# Nanobody mutations against a DUF7716 domain-containing protein

Target, a DUF7716 domain-containing protein from Bacillota: MEKLIDLREVLVNVEKFSWEDSLFLPPTETWSLDTNCAILNTDDLDDEEEPRFAIDNNLKDALTIQDVQGVVMNIREQHPECTDDDLLKALLHYYQHDAFIVL

Starting nanobody (both chains numbered sequentially, without an antibody scheme): QVQLQESGGGLVQAGGSLRLSCAASGRRVSRRAMGWFRQAPGKEREFVAAISSNGGTTYDADSVKGRFAISRDNAKNTVYLQMNSLKPEDTAVYYCAATKSRPILVDEEKYKYWGQGTQVTVSS

All structures and effects below came from comparing computer predictions, and none was measured.

## L105P

Think of L105P as a predicted downgrade to binding. In the starting design, the binder's L105 in CDR3 rested against target Q66. With proline, the model found no reliable placement for the binder. Proline may have removed useful packing or distorted the loop. The starting design remained the reference.

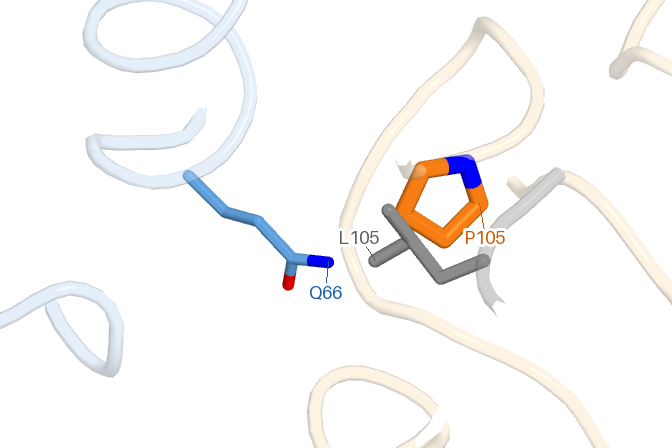
L105P beside target Q66, with the old side chain in gray, the new one in orange and target residues in blue. The close-ups each come from a single predicted structure, whose polar contacts are dashed; the text goes by what most predictions agree on, which may be fewer bonds.

## R31S/G56D

R31S/G56D was likely a setback for predicted binding, and was dropped. The binder's R31 in CDR1 had hydrogen-bonded to the backbone of target D61, while its G56 in CDR2 had no consistent contact. The candidate could not be placed confidently. Losing arginine's reach or adding negative charge against an acidic target could each have been responsible.

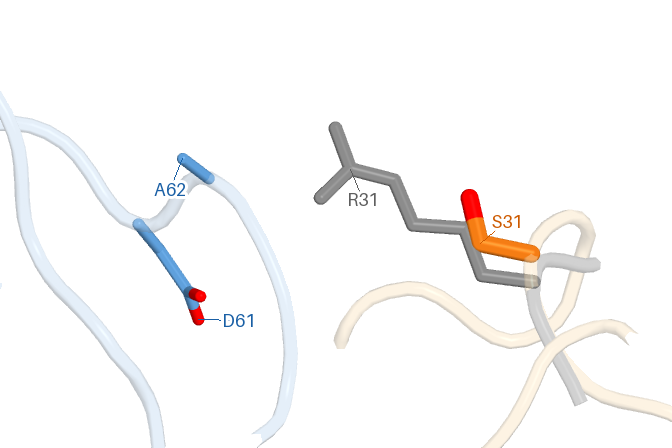
R31S near target D61 and A62.

## R27K/S101A

With R27K/S101A, the binder was predicted to hold the target about as firmly, so the reference stayed. In CDR1, lysine kept R27's contacts with target D47 and E49 but lost the rest, including salt bridges to E50 and D61. The binder's R28 lost salt bridges too. In CDR3, alanine preserved S101's backbone bond to target Q66 and its packing on Q66 and D67. The CDR1 salt bridges therefore seemed to contribute little.

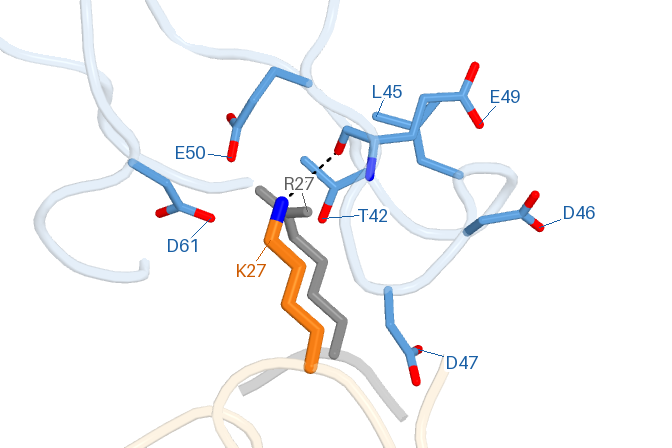
R27K among target T42, L45, D46, D47, E49, E50 and D61.

## P103R

Once the binder took on P103R, its predicted engagement with the target was greatly enhanced. The CDR3 proline had only grazed target D67, Y94 and F100, whereas arginine packed against Y94 and F100. The binder's S101 also traded packing on D67 for a hydrogen bond. A longer side chain probably made use of an aromatic surface that proline could hardly reach. This candidate became the reference.

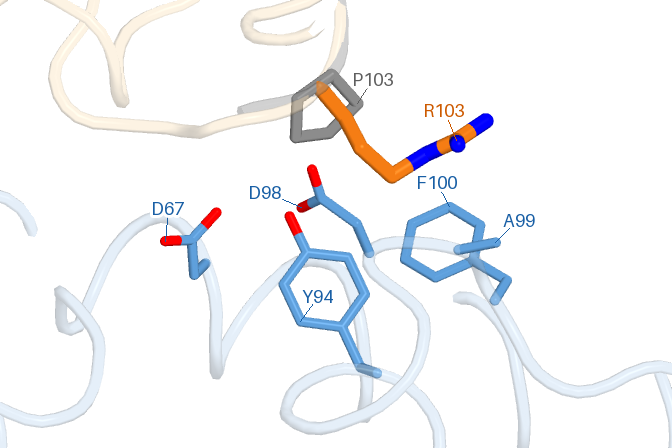
P103R with target D67, Y94, D98 and F100.

## K100R

Following K100R, the complex showed impaired binding in the model, and the reference was kept. The binder's K100 in CDR3 had lain against target W19, E20, T64 and Q66. Arginine retained the salt bridge to target D43 but lost the W19 and Q66 contacts, and the binder's K112 and Y113 also lost interactions. The broader charged head may have fitted poorly here.

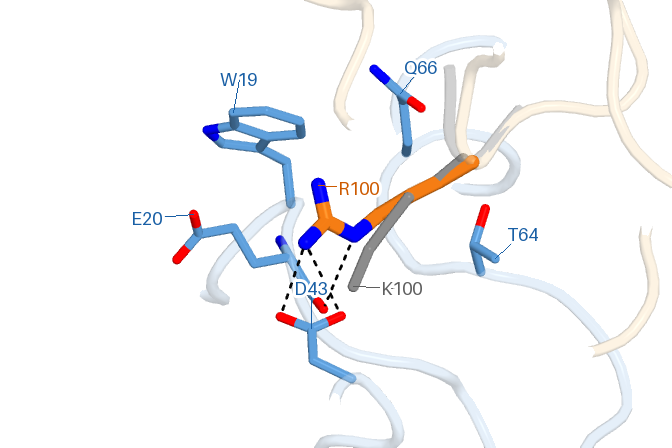
K100R with target W19, E20, D43, T64 and Q66.

## T99S

T99S amounted to a large predicted downgrade and was discarded. The binder's T99 in CDR3 had only brushed target Q66, yet serine left the model without a confident complex. So slight a contact did not explain the result. Threonine's methyl group may instead have supported the loop's shape.

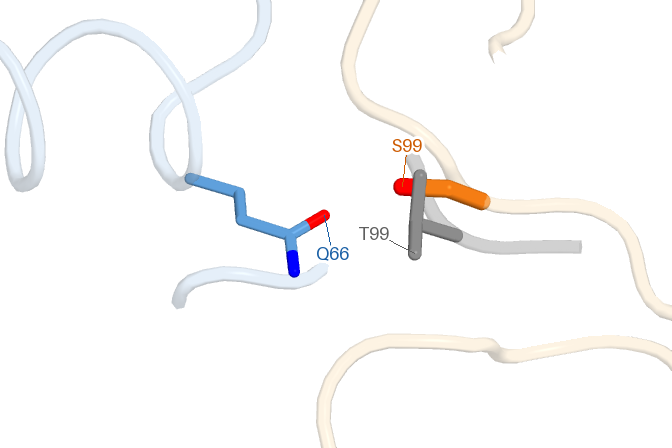
T99S near target Q66.

## K100R/R102K

K100R/R102K was likely a setback, by prediction, and was not carried forward. This time the binder's R100 kept the lysine's contacts and added a bond to the backbone of target W19. Its K102, also in CDR3, preserved the backbone bond to target D67, the packing on Y94 and the salt bridge to D98. The contacts offered no explanation, though K100R had already fared worse alone.

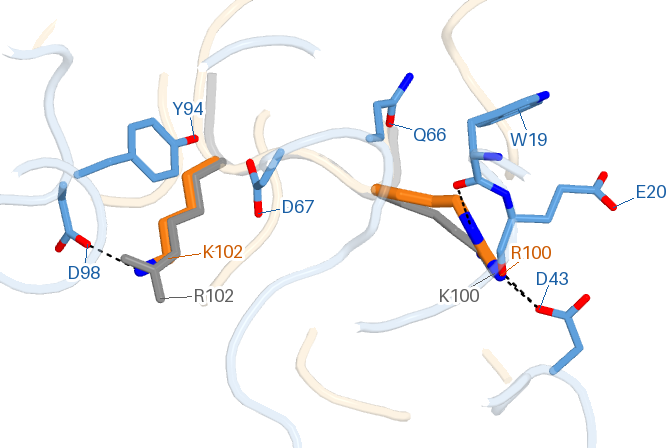
K100R/R102K with target W19, E20, D43, Q66, D67, Y94 and D98.

## K100L

With K100L, the binder was predicted to hold the target much more firmly. Leucine gave up the salt bridge to target D43 and the hydrogen bond to the E20 backbone. It kept the packing on W19, E20, T64 and Q66, along with its own backbone bonds to T64 and Q66. The binder's R102 gained a bond to the backbone of target Y95, while its Y113 lost one to D43.

Despite the nearby acids, this site apparently preferred compact hydrophobic packing, perhaps because partly burying a charge cost more than the salt bridge returned. The new reference carried K100L/P103R.

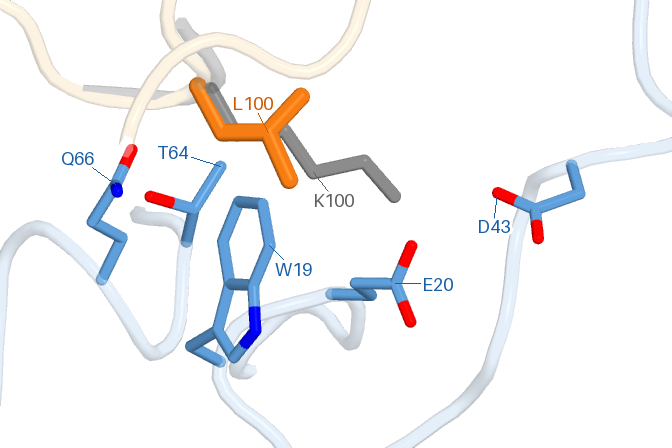
K100L with target W19, E20, D43, T64 and Q66.

## S101D/Y113N

When the binder took on S101D/Y113N, its modelled engagement was severely impaired, and the pair was dropped. In CDR3, S101 had contacted target Q66 and hydrogen-bonded to D67, while Y113 had only skimmed target D43. No reliable complex emerged. Aspartate may have been repelled by D67, but its effect could not be separated from the loss of tyrosine.

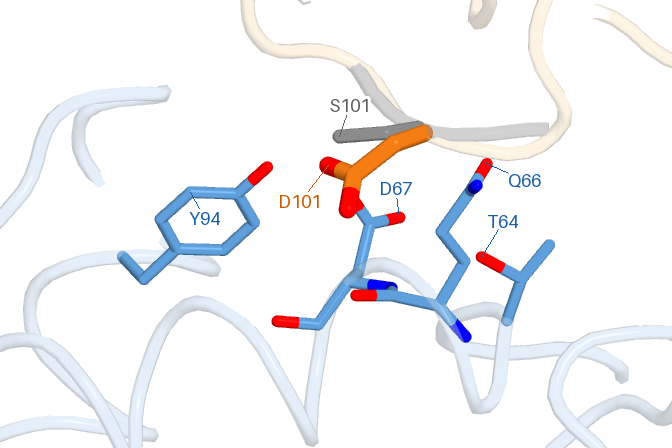
S101D, overlaid on the reference structure, with target T64, Q66, D67 and Y94.

## L105P in the K100L/P103R background

Following L105P, the complex showed greatly impaired predicted binding, leaving the reference unchanged. Proline lost the leucine's packing on target Q66 and made no lasting contact of its own. The binder's T99 gained a hydrogen bond to Q66 and its R102 packed against target D98, but these evidently did not compensate. Proline had thus fared worse here in both backgrounds.

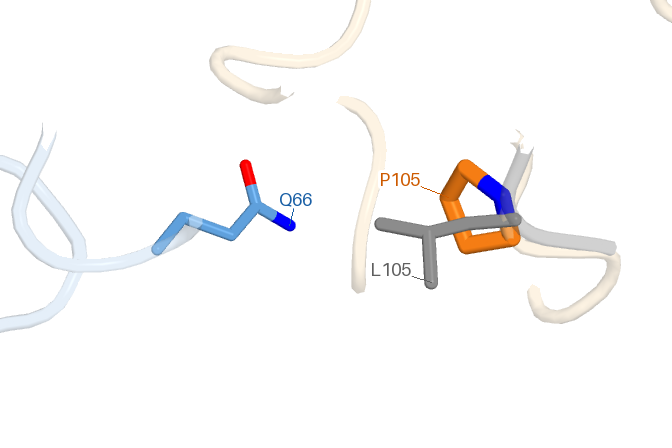
L105P beside target Q66 in the K100L/P103R background.

## R102N

R102N came out as a predicted downgrade and was not kept. The binder's arginine had formed a salt bridge with target D98, bonded to the A62 and Y95 backbones, and packed against L63 and Y94. Asparagine kept the Y94 packing and the backbone bond to D67, and hydrogen-bonded to Y94 and D98. These neutral bonds probably could not replace arginine's reach and charge.

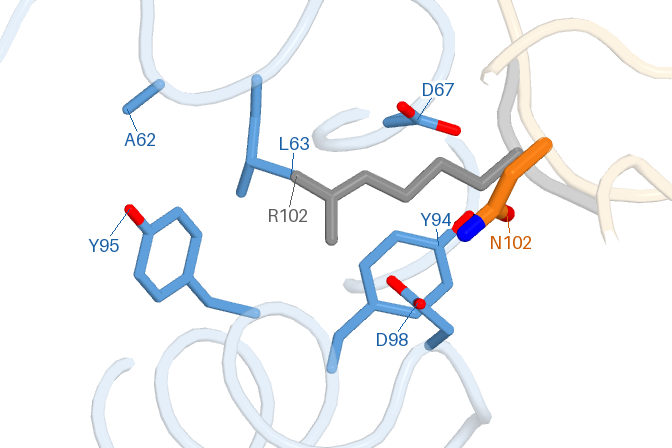
R102N with target A62, L63, D67, Y94, Y95 and D98.

## K112V/Y113E

K112V/Y113E was likely a major setback for predicted binding, so the reference stood. The binder's K112 in CDR3 had packed against target W19 and E20 and formed salt bridges with E20 and D43, while its Y113 lay at the edge of D43. The model could not settle on a complex. Removing a positive charge and adding a negative one beside these acids was a plausible cause, though neither mutation was tested alone.

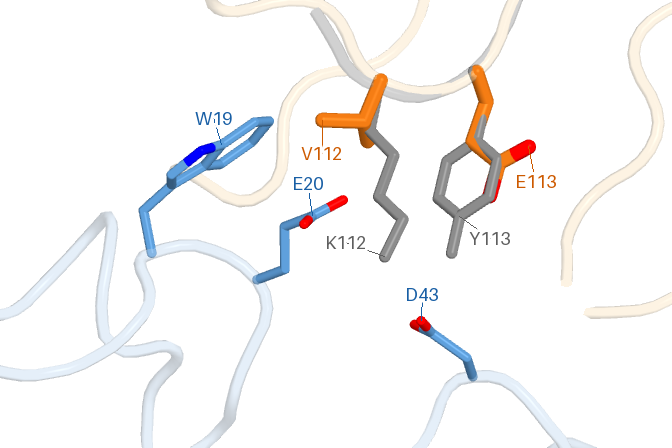
K112V/Y113E, overlaid on the reference structure, with target W19, E20 and D43.

## G26D/R28W

With G26D/R28W, the binder was expected to hold the target far less firmly, and the candidate was set aside. In CDR1, G26 had been marginally in contact with target D47, and R28 had formed salt bridges with D47 and E50. The mutant had no dependable placement. Since R28's salt bridges had been lost earlier at little cost, repulsion from aspartate or the bulk of tryptophan may have mattered more.

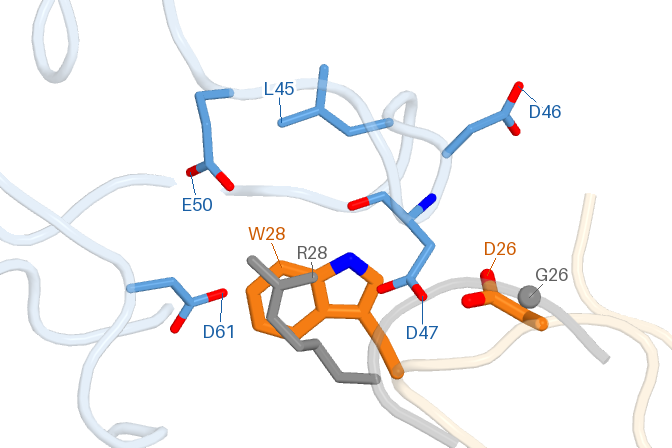
G26D/R28W, overlaid on the reference structure, with target L45, D46, D47, E50 and D61.

## T57S

When the binder took on T57S, its predicted engagement was essentially preserved. Neither threonine nor serine at this CDR2 position made a persistent target contact, consistent with a conservative change away from the interface. The reference kept T57.

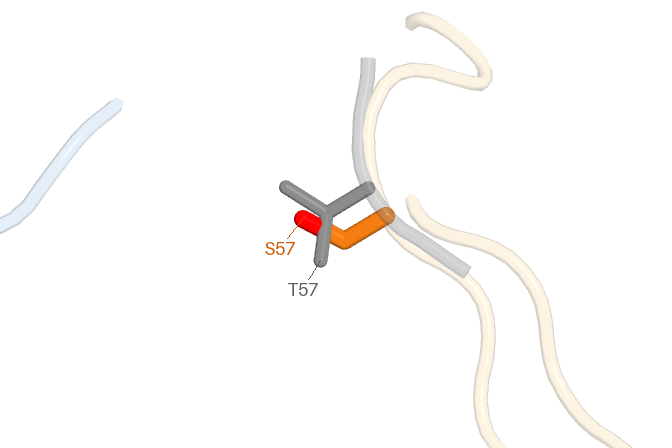
T57S, with no target residue close enough to be drawn.

## G26P/R103F

Following G26P/R103F, the complex showed improved binding in the model. The binder's P26 packed against target D47, which glycine had hardly reached. Its F103 retained arginine's packing on target Y94 and F100 and extended it to D67 and G70. The binder's R102 gained hydrogen bonds with Y94, while its R27 lost contact with target T42, L45 and D46.

An aromatic ring plausibly suited the aromatic patch and the room beside G70, and proline may have steadied CDR1, but neither could be credited alone. Both mutations entered the reference.

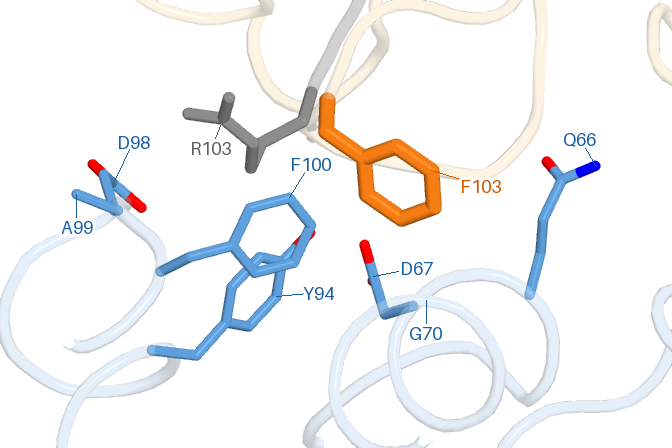
R103F with target D67, G70, Y94 and F100.

## L105D

Think of L105D as a predicted downgrade, which left the reference in place. Like proline, aspartate failed to maintain contact with target Q66. The binder's P26 also lost its packing on target D47, and its F103 on D67, despite new contacts from its Q1 and R27. Together, the substitutions at 105 suggested that leucine's nonpolar reach toward Q66 mattered.

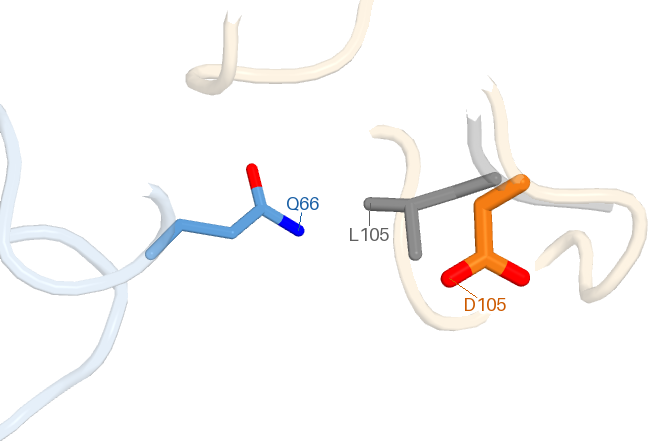
L105D beside target Q66.

## T99P/R102V

T99P/R102V was likely a large setback for predicted binding and was not adopted. The binder's P99, like threonine, only brushed target Q66. Its V102 kept the backbone bond to target D67 and the Y94 packing, but lost the D98 salt bridge and the hydrogen bonds with Y94 and Y95. Both positions had been sensitive to single mutations, so either could have contributed.

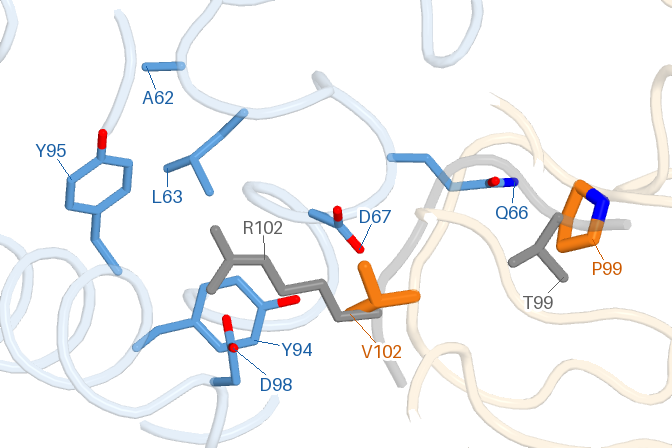
T99P/R102V with target Q66, D67, Y94, Y95 and D98.

## Final design

The best design carried G26P/K100L/P103F relative to the start. It had a confidently modelled interface and was predicted to bind far better than the starting nanobody.

Final sequence: QVQLQESGGGLVQAGGSLRLSCAASPRRVSRRAMGWFRQAPGKEREFVAAISSNGGTTYDADSVKGRFAISRDNAKNTVYLQMNSLKPEDTAVYYCAATLSRFILVDEEKYKYWGQGTQVTVSS

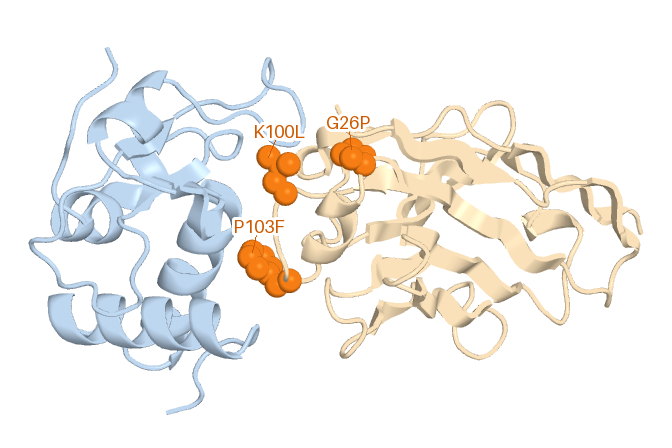
The final complex, with the target in pale blue, the binder in pale orange and side chains that differ from the start as orange spheres.

## What the target wants from a binder

The predictions favored an interface carried by CDR3, with backbone bonds from binder positions 100–102 and 110 to target T64, Q66 and D67. Around these, they favored leucine at binder position 100 against target W19 and E20, and leucine at 105 against Q66. Position 103 did best with a large side chain on target Y94 and F100, with phenylalanine in the best design alongside P26 on target D47.

Positive charge was favored selectively. The binder's R102 reached target D98 and the neighboring backbone, and its K112 paired with E20 and D43. Charge at 100 was better given up, and the CDR1 salt bridges appeared dispensable. Small, uncharged residues suited binder position 101, and threonine was best retained at 99.

The predictions argued against arginine at binder position 100, shorter side chains at 102, and proline or aspartate at 105. Every candidate that added an acidic residue also fared worse, as might be expected against this acidic surface, although most of those carried another mutation as well.